Target, carbonic anhydrase 2 from bacteria: MRFLPELFARNREWAAARIAADPRYFARLCEIQRPDHLWIGCSDSRVPANQIVGLAPGELFVHRNVANVFDPADLNAAAVLEYAVEALGVRHVIVCGHYRCVGTKAALERSAAGTVGRWLRPVEDLATENAPALAQLPTPDLRWARLCELNVVAQVGNVASSPTVQEAWKRGRPLAVHGWIYDLSDGLLRDLGVTVGNVGPA

Starting nanobody: QVQLQESGGGLVEAGGSLRLSCLGSGLSGSIQNMGWFRQAPGKEREFVASININVDLTNYADSVKGRFTISRDNAKNTVYLQMSSLKPEDTAVYYCAGLDSDFERVWGQGTQVTVSS

Folding the sequences together gives this model.
């Protein structure tokens, strides 16, 4: 007896529906992968990257972690970025956070421990650095929302400053790093207005 | 449609200072990546400096490092180039530049800077 037989049944139904709508759907996916975008988002189960932007498999290269952090010293995130930029030739790297991010709240409250706590340390530091501005907001929910935004901005800066992106710009590659935030309450993306590109030689 | 307008050029003695300004306007209003280029007579347009103030990224050409400073006032949608210790070699038309969503540079009209010896 297989564990989780209902998920295998759902998978078979999903594949059959795709084939019924388009008999060549999976054959095209086997040919090559040519996304123009890398998504760096949160692992939160409510924030599925492809579904939010209406992109099919093969159209979006995806990395997800707790609180959408990009640490250049993290081999996992660095390898994803390098492959996207150098091998796949993406022109857009999207750091997409979301409001009501539990990881961001845990960092704000300093309530995470263990490996999650160590992972969130940069977000905790960001909250400390911005404590006077956060304190001027009248409610904990507003402070939480602002830290979600500040975290996206900080991670855009980390991606833009990375060796991978700096080398791509030095070589004249068209590449931009965007900061977006997703609102669970209405399903909409919001552009934080922090897109970084290369106006001239780095 | 994004439009860039430079001001602040003029005639200055060697060793002097000038501050150039670039006012951005347009429908999106979201050119976050701004810079300065210059073009001397008979030469190609060359990079001077660039800024994205929201993520603290500034870059300078080697020929101007330590003498020029780029900055931005987001409230005024204005980018500045503070030029100090000016040399006759800095004489050029200075162009403000932005980056559009198609990775194309958007240019201002240019402002003349003339450094006399």
């Amino acid at each position: 007896m297989r564990f989780l037989p209902e998920l295998f049944a759902r998978n078979r139904e999903w594949a059959a529906a795709r084939i019924a709508a388009d008999p060549r759907y999976f054959a095209r996916l086997c040919e090559i992968q040519r996304p123009d975008h890398l998504w760096i988002g949160c692992s939160d189960s409510r924030v599925p990257a492809n579904q939010i932007v209406g992109l099919a498999p093969g159209e979006l290269f995806v990395h997800r972690n707790v609180a959408n952090v990009f640490d250049p010293a993290d081999l996992n995130a660095a390898a994803v970025l390098e492959y996207a930029v150098e091998a796949l030739g993406v022109r857009h790297v999207i750091v997409c956070g979301h409001y009501r991010c539990v990881g961001t709240k845990a960092a704000l409250e300093r309530s995470a421990a263990g490996t999650v706590g160590r992972w969130l340390r940069p977000v905790e530091d960001l909250a400390t650095e911005n404590a006077p501005a956060l304190a001027q907001l009248p409610t904990p929910d507003l402070r939480w929302a602002r830290l979600c935004e500040l975290n996206v901005v900080a991670q855009v800066g980390n991606v833009a400053s990375s060796p991978t992106v700096q080398e791509a710009w030095k070589r004249g590659r068209p590449l931009a790093v965007h900061g977006w935030i997703y609102d669970l309450s209405d399903g909409l993306l919001r552009d934080l207005g922090v897109t970084v590109g290369n106006v001239g030689p780095a | 449609q994004v439009q860039l307008q430079e001001s602040g050029g003029g005639l200055v003695e060697a060793g002097g200072s000038l501050r150039l300004s670039c006012l951005g306007s347009g429908l999106s209003g979201s050119i976050q990546n701004m810079g300065w280029f210059r073009q001397a007579p008979g030469k190609e347009r060359e990079f001077v400096a660039s800024i994205n103030i929201n993520v603290d990224l500034t870059n300078y050409a080697d020929s101007v490092k330590g003498r020029f400073t780029i900055s931005r006032d987001n409230a005024k949608n204005t980018v500045y180039l503070q030029m100090s210790s000016l040399k006759p070699e800095d004489t050029a038309v200075y162009y403000c530049a932005g980056l559009d969503s198609d990775f194309e540079r958007v240019w201002g009209q240019g402002t003349q800077v003339t450094v006399s010896s």

The site centres on the target's C-terminal tail, G193 to A202, which offers exposed backbone and several valines. Nearby lie a helix spanning V153 to S161 and a patch around H92 and P174. Residues are numbered sequentially along each chain, not by an antibody scheme. Nothing here is measured: all structures and effects on binding are computed.

The variant with N54W and F103W ranks lower than the starting design. Binder N54, in CDR2, hydrogen-bonds to the backbone of target G193, while F103, in CDR3, rests against target R91, H92 and P174 to A176. Tryptophan may be too bulky at either position, but the variant has no reliable pose to confirm this.

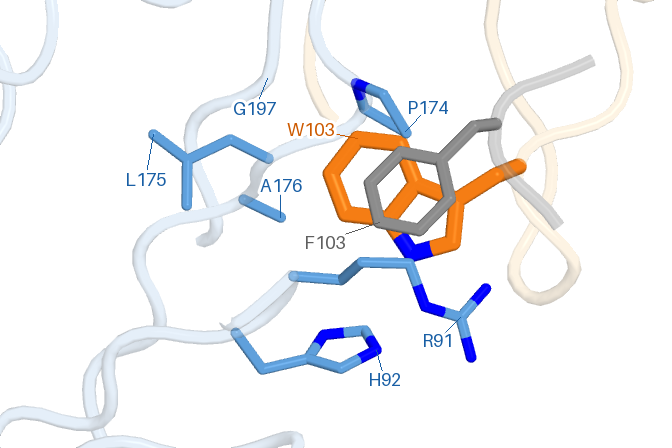
F103W overlaid on the earlier pose near target R91, H92 and P174, with the old side chain gray, the new one orange and target residues blue. The close-ups each come from a single predicted structure, whose polar contacts are dashed; only those that persist from model to model count as bonds in the text.

Combining N33Y with N52T also ranks below the start. Binder N33, in CDR1, hydrogen-bonds to the backbone of target T195 and G197, and N52, in CDR2, to that of T195. Neither replacement has an asparagine's shape, which may disrupt these bonds, and the binder cannot be placed with confidence.

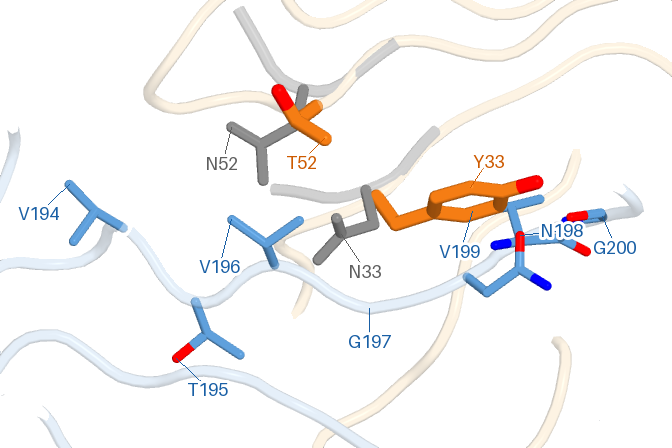
N33Y and N52T overlaid on the earlier pose beside target V194 to G200.

N33M, N52S and L57N together underperform in silico. Methionine lacks the amide of N33, serine shortens position 52, and asparagine makes CDR2 position 57 polar where leucine grazes target A160, S161 and V196. The pose is uncertain, and the effects cannot be separated.

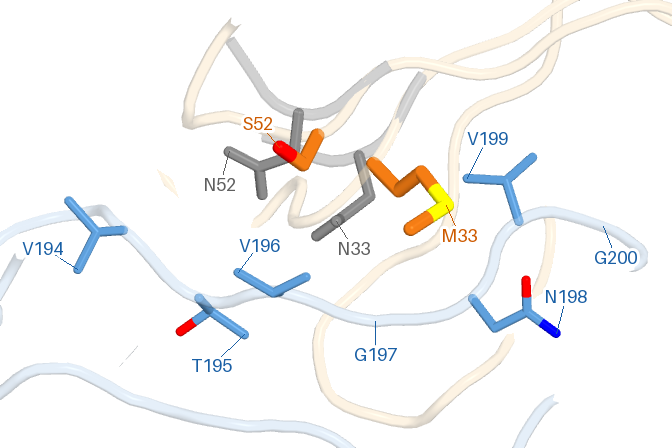
N33M and N52S overlaid on the earlier pose along target T195 to V199.

The set S50R, L99F and F103L ranks worse. Binder S50, in CDR2, only brushes target V199, and L99, in CDR3, lies against G197 and N198. Enlarging both could crowd the tail, while leucine removes the ring facing target H92. No dependable pose emerges.

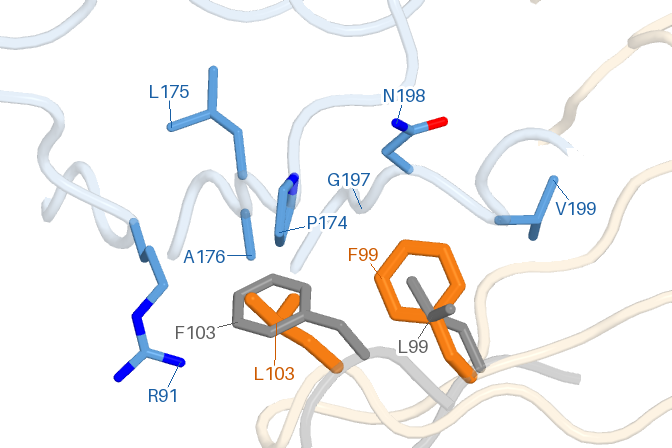
F103L and L99F with target R91, P174 to A176 and G197 to V199.

With N33V, N54R and F103I, the design ranks lower and its placement is unresolved. Both asparagines that are replaced bond to the tail's backbone, and neither a nonpolar valine nor a long, charged arginine is a close substitute. The share due to F103I is unknown.

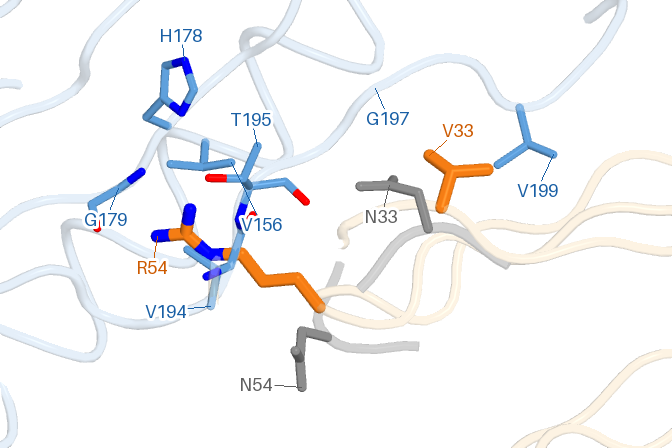
N33V and N54R overlaid on the earlier pose near target V194, T195 and G197.

The CDR2 swaps N52G, V55I and L57F rank far higher and become the running best. Where binder V55 met target G157 and V196, I55 reaches V153, V156 and V194. F57 turns leucine's glancing contacts into packing against target A160, S161 and V196, and adds W169. G52 gives up the bond to T195 and only skims V196, while binder Q32 now touches T195. Better filling of the largely hydrophobic surface between helix and tail plausibly outweighs the lost bond, although no swap is isolated.

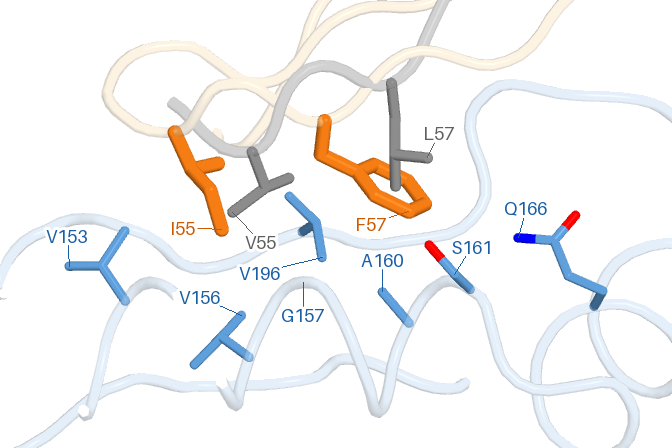
L57F and V55I with target V153, V156, A160, S161 and V196.

Against this new running best, N54I with F103G ranks far worse. Isoleucine's side chain cannot reproduce the bond from binder N54 to target G193, and glycine removes the whole side chain facing H92 and its neighbours. Either loss could explain why no credible pose is found.

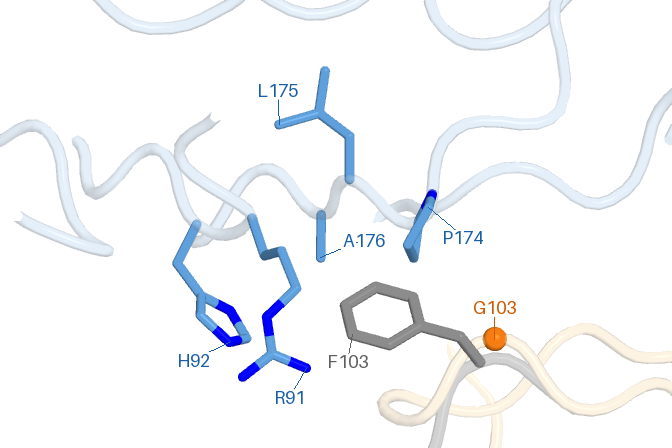
F103G overlaid on the earlier pose beside target R91, H92 and P174 to A176.

L99D plus F103I underperforms in silico by a wide margin. Binder L99 now covers target G197 to V199, so aspartate may bury a charge where a hydrocarbon fits. Isoleucine also alters the contact with the H92 patch, and the complex is too uncertain to distinguish these effects.

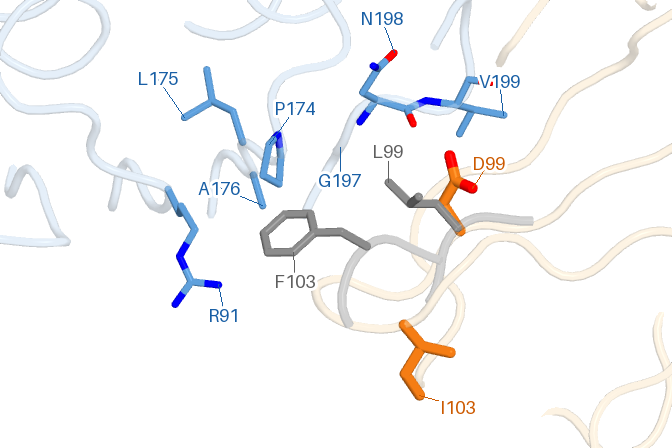
F103I and L99D overlaid on the earlier pose near target R91, P174 and G197 to V199.

A large drop in rank follows N33H, N59W and R105I, with no trustworthy pose. Histidine puts a ring where binder N33 sits against target V196 and V199 and bonds to G197. Tryptophan adds bulk at CDR2 position 59, which lightly contacts target Q166 and W169. In CDR3, isoleucine cannot donate the bonds that R105 makes to the backbone of V199 and G200.

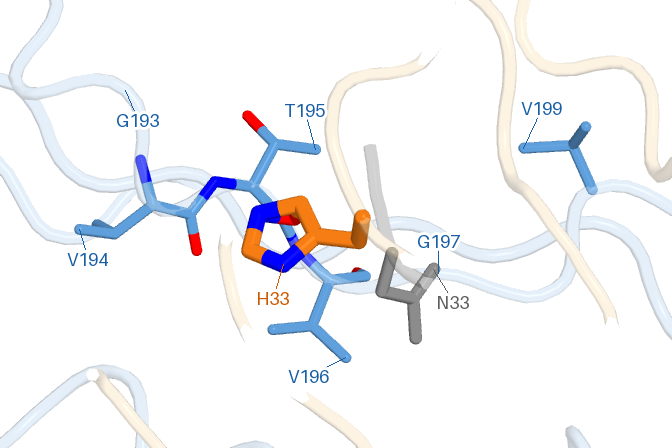
N33H with target G193 to G197 and V199.

G52D, N54D and L99I rank much lower. The aspartates bring neighbouring negative charges into CDR2, one close to target V196 and one in place of the amide bonded to G193. Isoleucine shifts the branch point of the side chain covering G197 to V199. Without a settled pose, the cause stays open.

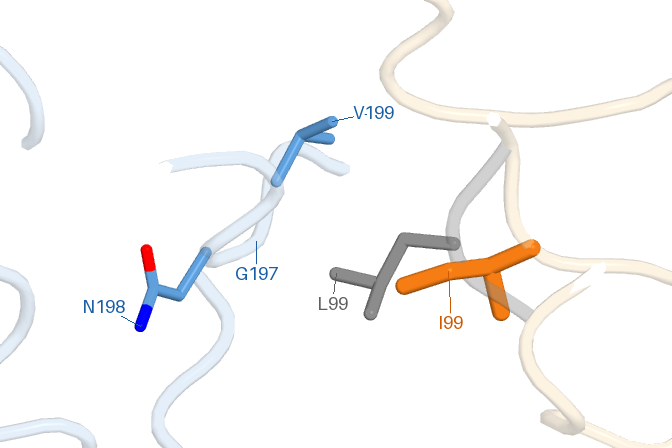
L99I overlaid on the earlier pose beside target G197, N198 and V199.

N33V alone ranks far worse, and the binder loses its defined placement. Valine might seem a match for target V196 and V199, but its side chain cannot hydrogen-bond to the backbone at G197. This suggests that binder position 33 needs a polar group, consistent with the earlier variants carrying valine or methionine there.

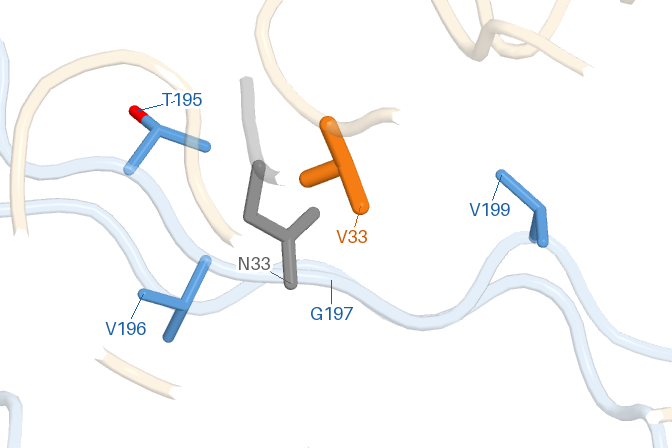
N33V with target T195, V196, G197 and V199.

The single swap I55W also ranks far below the running best. Binder I55 nestles among target V153, V156 and V194, and tryptophan yields no convincing pose. The recess probably accommodates a branched aliphatic group but not a large, rigid indole.

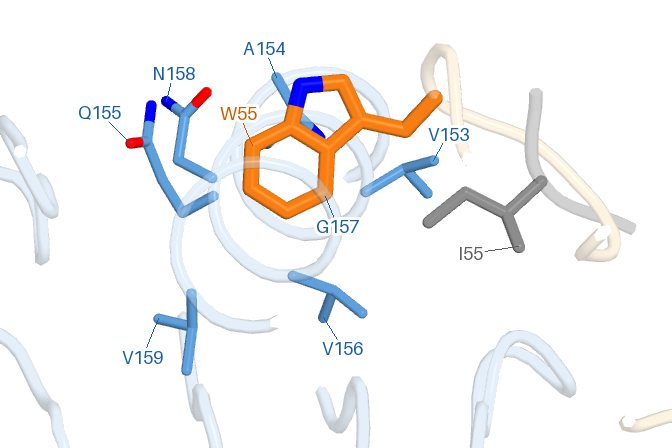
I55W overlaid on the earlier pose against target V153 to V159.

S50A, N54S and L99R strongly underperform in silico. Alanine removes a hydroxyl beside target V199, serine may be too short to reach G193, and arginine replaces the leucine over G197 to V199 with a long, charged group. The pose is indeterminate, so these remain possibilities.

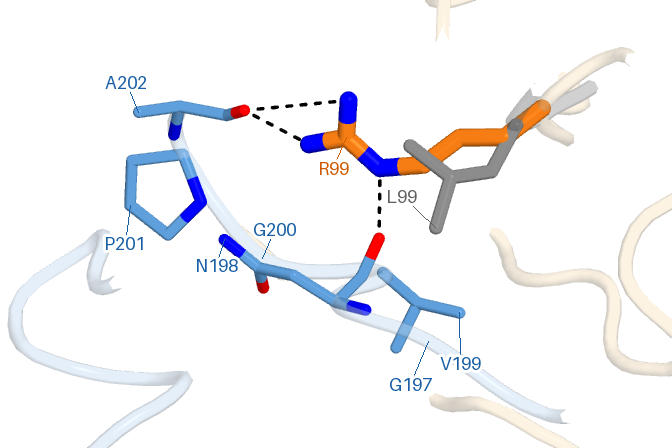
L99R with target G197 to A202.

Pairing N33D with F103V ranks far better and gives the new running best. Binder D33 keeps the contacts with target V196 and V199 and extends its backbone bonding from G197 to N198 and V199, plausibly because a carboxylate accepts bonds from successive backbone NH groups. V103 retains only H92 from the phenylalanine's patch, so that broad aromatic contact appears dispensable here. Binder Q32 gains bonds to target D191 and the V194 backbone, while L99 loses contact with N198. Neither swap can be credited alone.

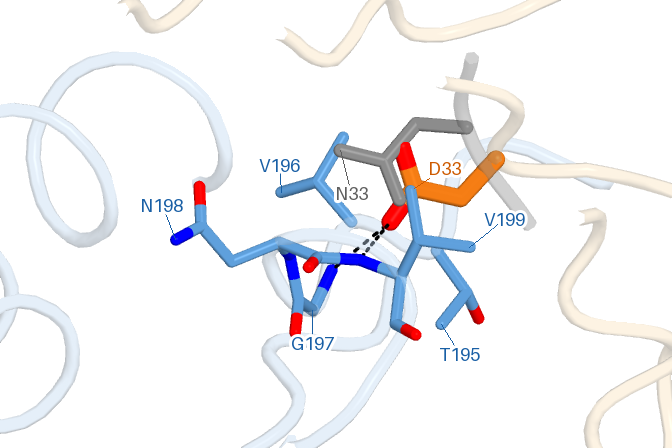
N33D with target T195 to V199.

R105K, added to that design, ranks higher and is kept. Binder R105 bonds to the backbone of target V199 and P201 and lies along V199 to P201. K105 bonds to G200 as well, while its packing narrows to V199. The compact ammonium group may fit this run of carbonyls better than a flat guanidinium does.

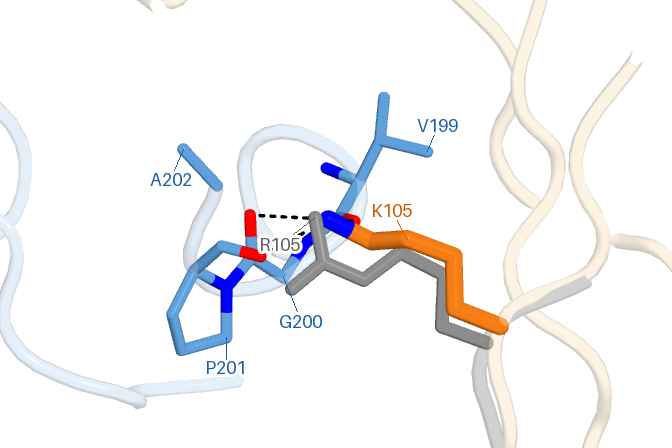
R105K with target V199, G200, P201 and A202.

The overall best carries N33D, N52G, V55I, L57F, F103V and R105K, ranks far above the start and has a confidently predicted interface: QVQLQESGGGLVEAGGSLRLSCLGSGLSGSIQDMGWFRQAPGKEREFVASIGINIDFTNYADSVKGRFTISRDNAKNTVYLQMSSLKPEDTAVYYCAGLDSDVEKVWGQGTQVTVSS

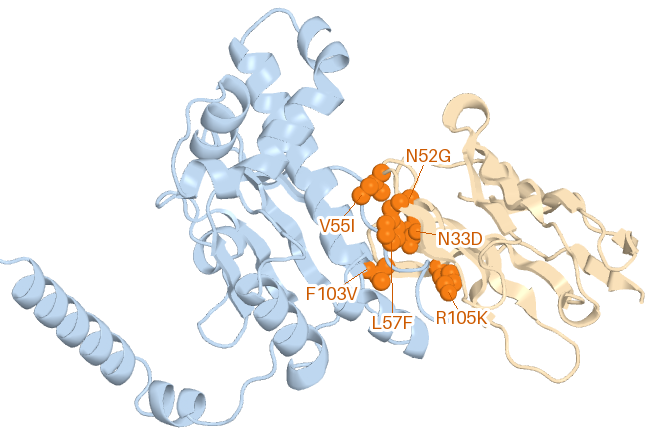
The whole final complex, with the target pale blue, the binder pale orange and side chains that differ from the start as orange spheres.

For this target, the predictions favor a binder that grips the tail's backbone with polar groups and covers the adjacent helix with hydrophobic ones. On the binder, Q32 and N54 hold the stretch from D191 to T195, a short acceptor such as D33 engages G197 to V199, and a cationic donor such as K105 engages V199 to P201. Aliphatic I55 fits among target V153, V156 and V194, and aromatic F57 spans A160, W169 and V196, with glycine at 52 in the same loop. Binder F37 and L99 shelter target V199, while F47, S50 and N59 meet N198. Framework D62 forms a salt bridge with target K170, although binder K65 places a like charge nearby. A small side chain suffices at 103.

The clearest things to avoid are valine at binder position 33 and tryptophan at 55, each unfavorable on its own. Replacing N54 or L99 also accompanies lower ranks, but only in combination with other swaps, so that warning is less certain.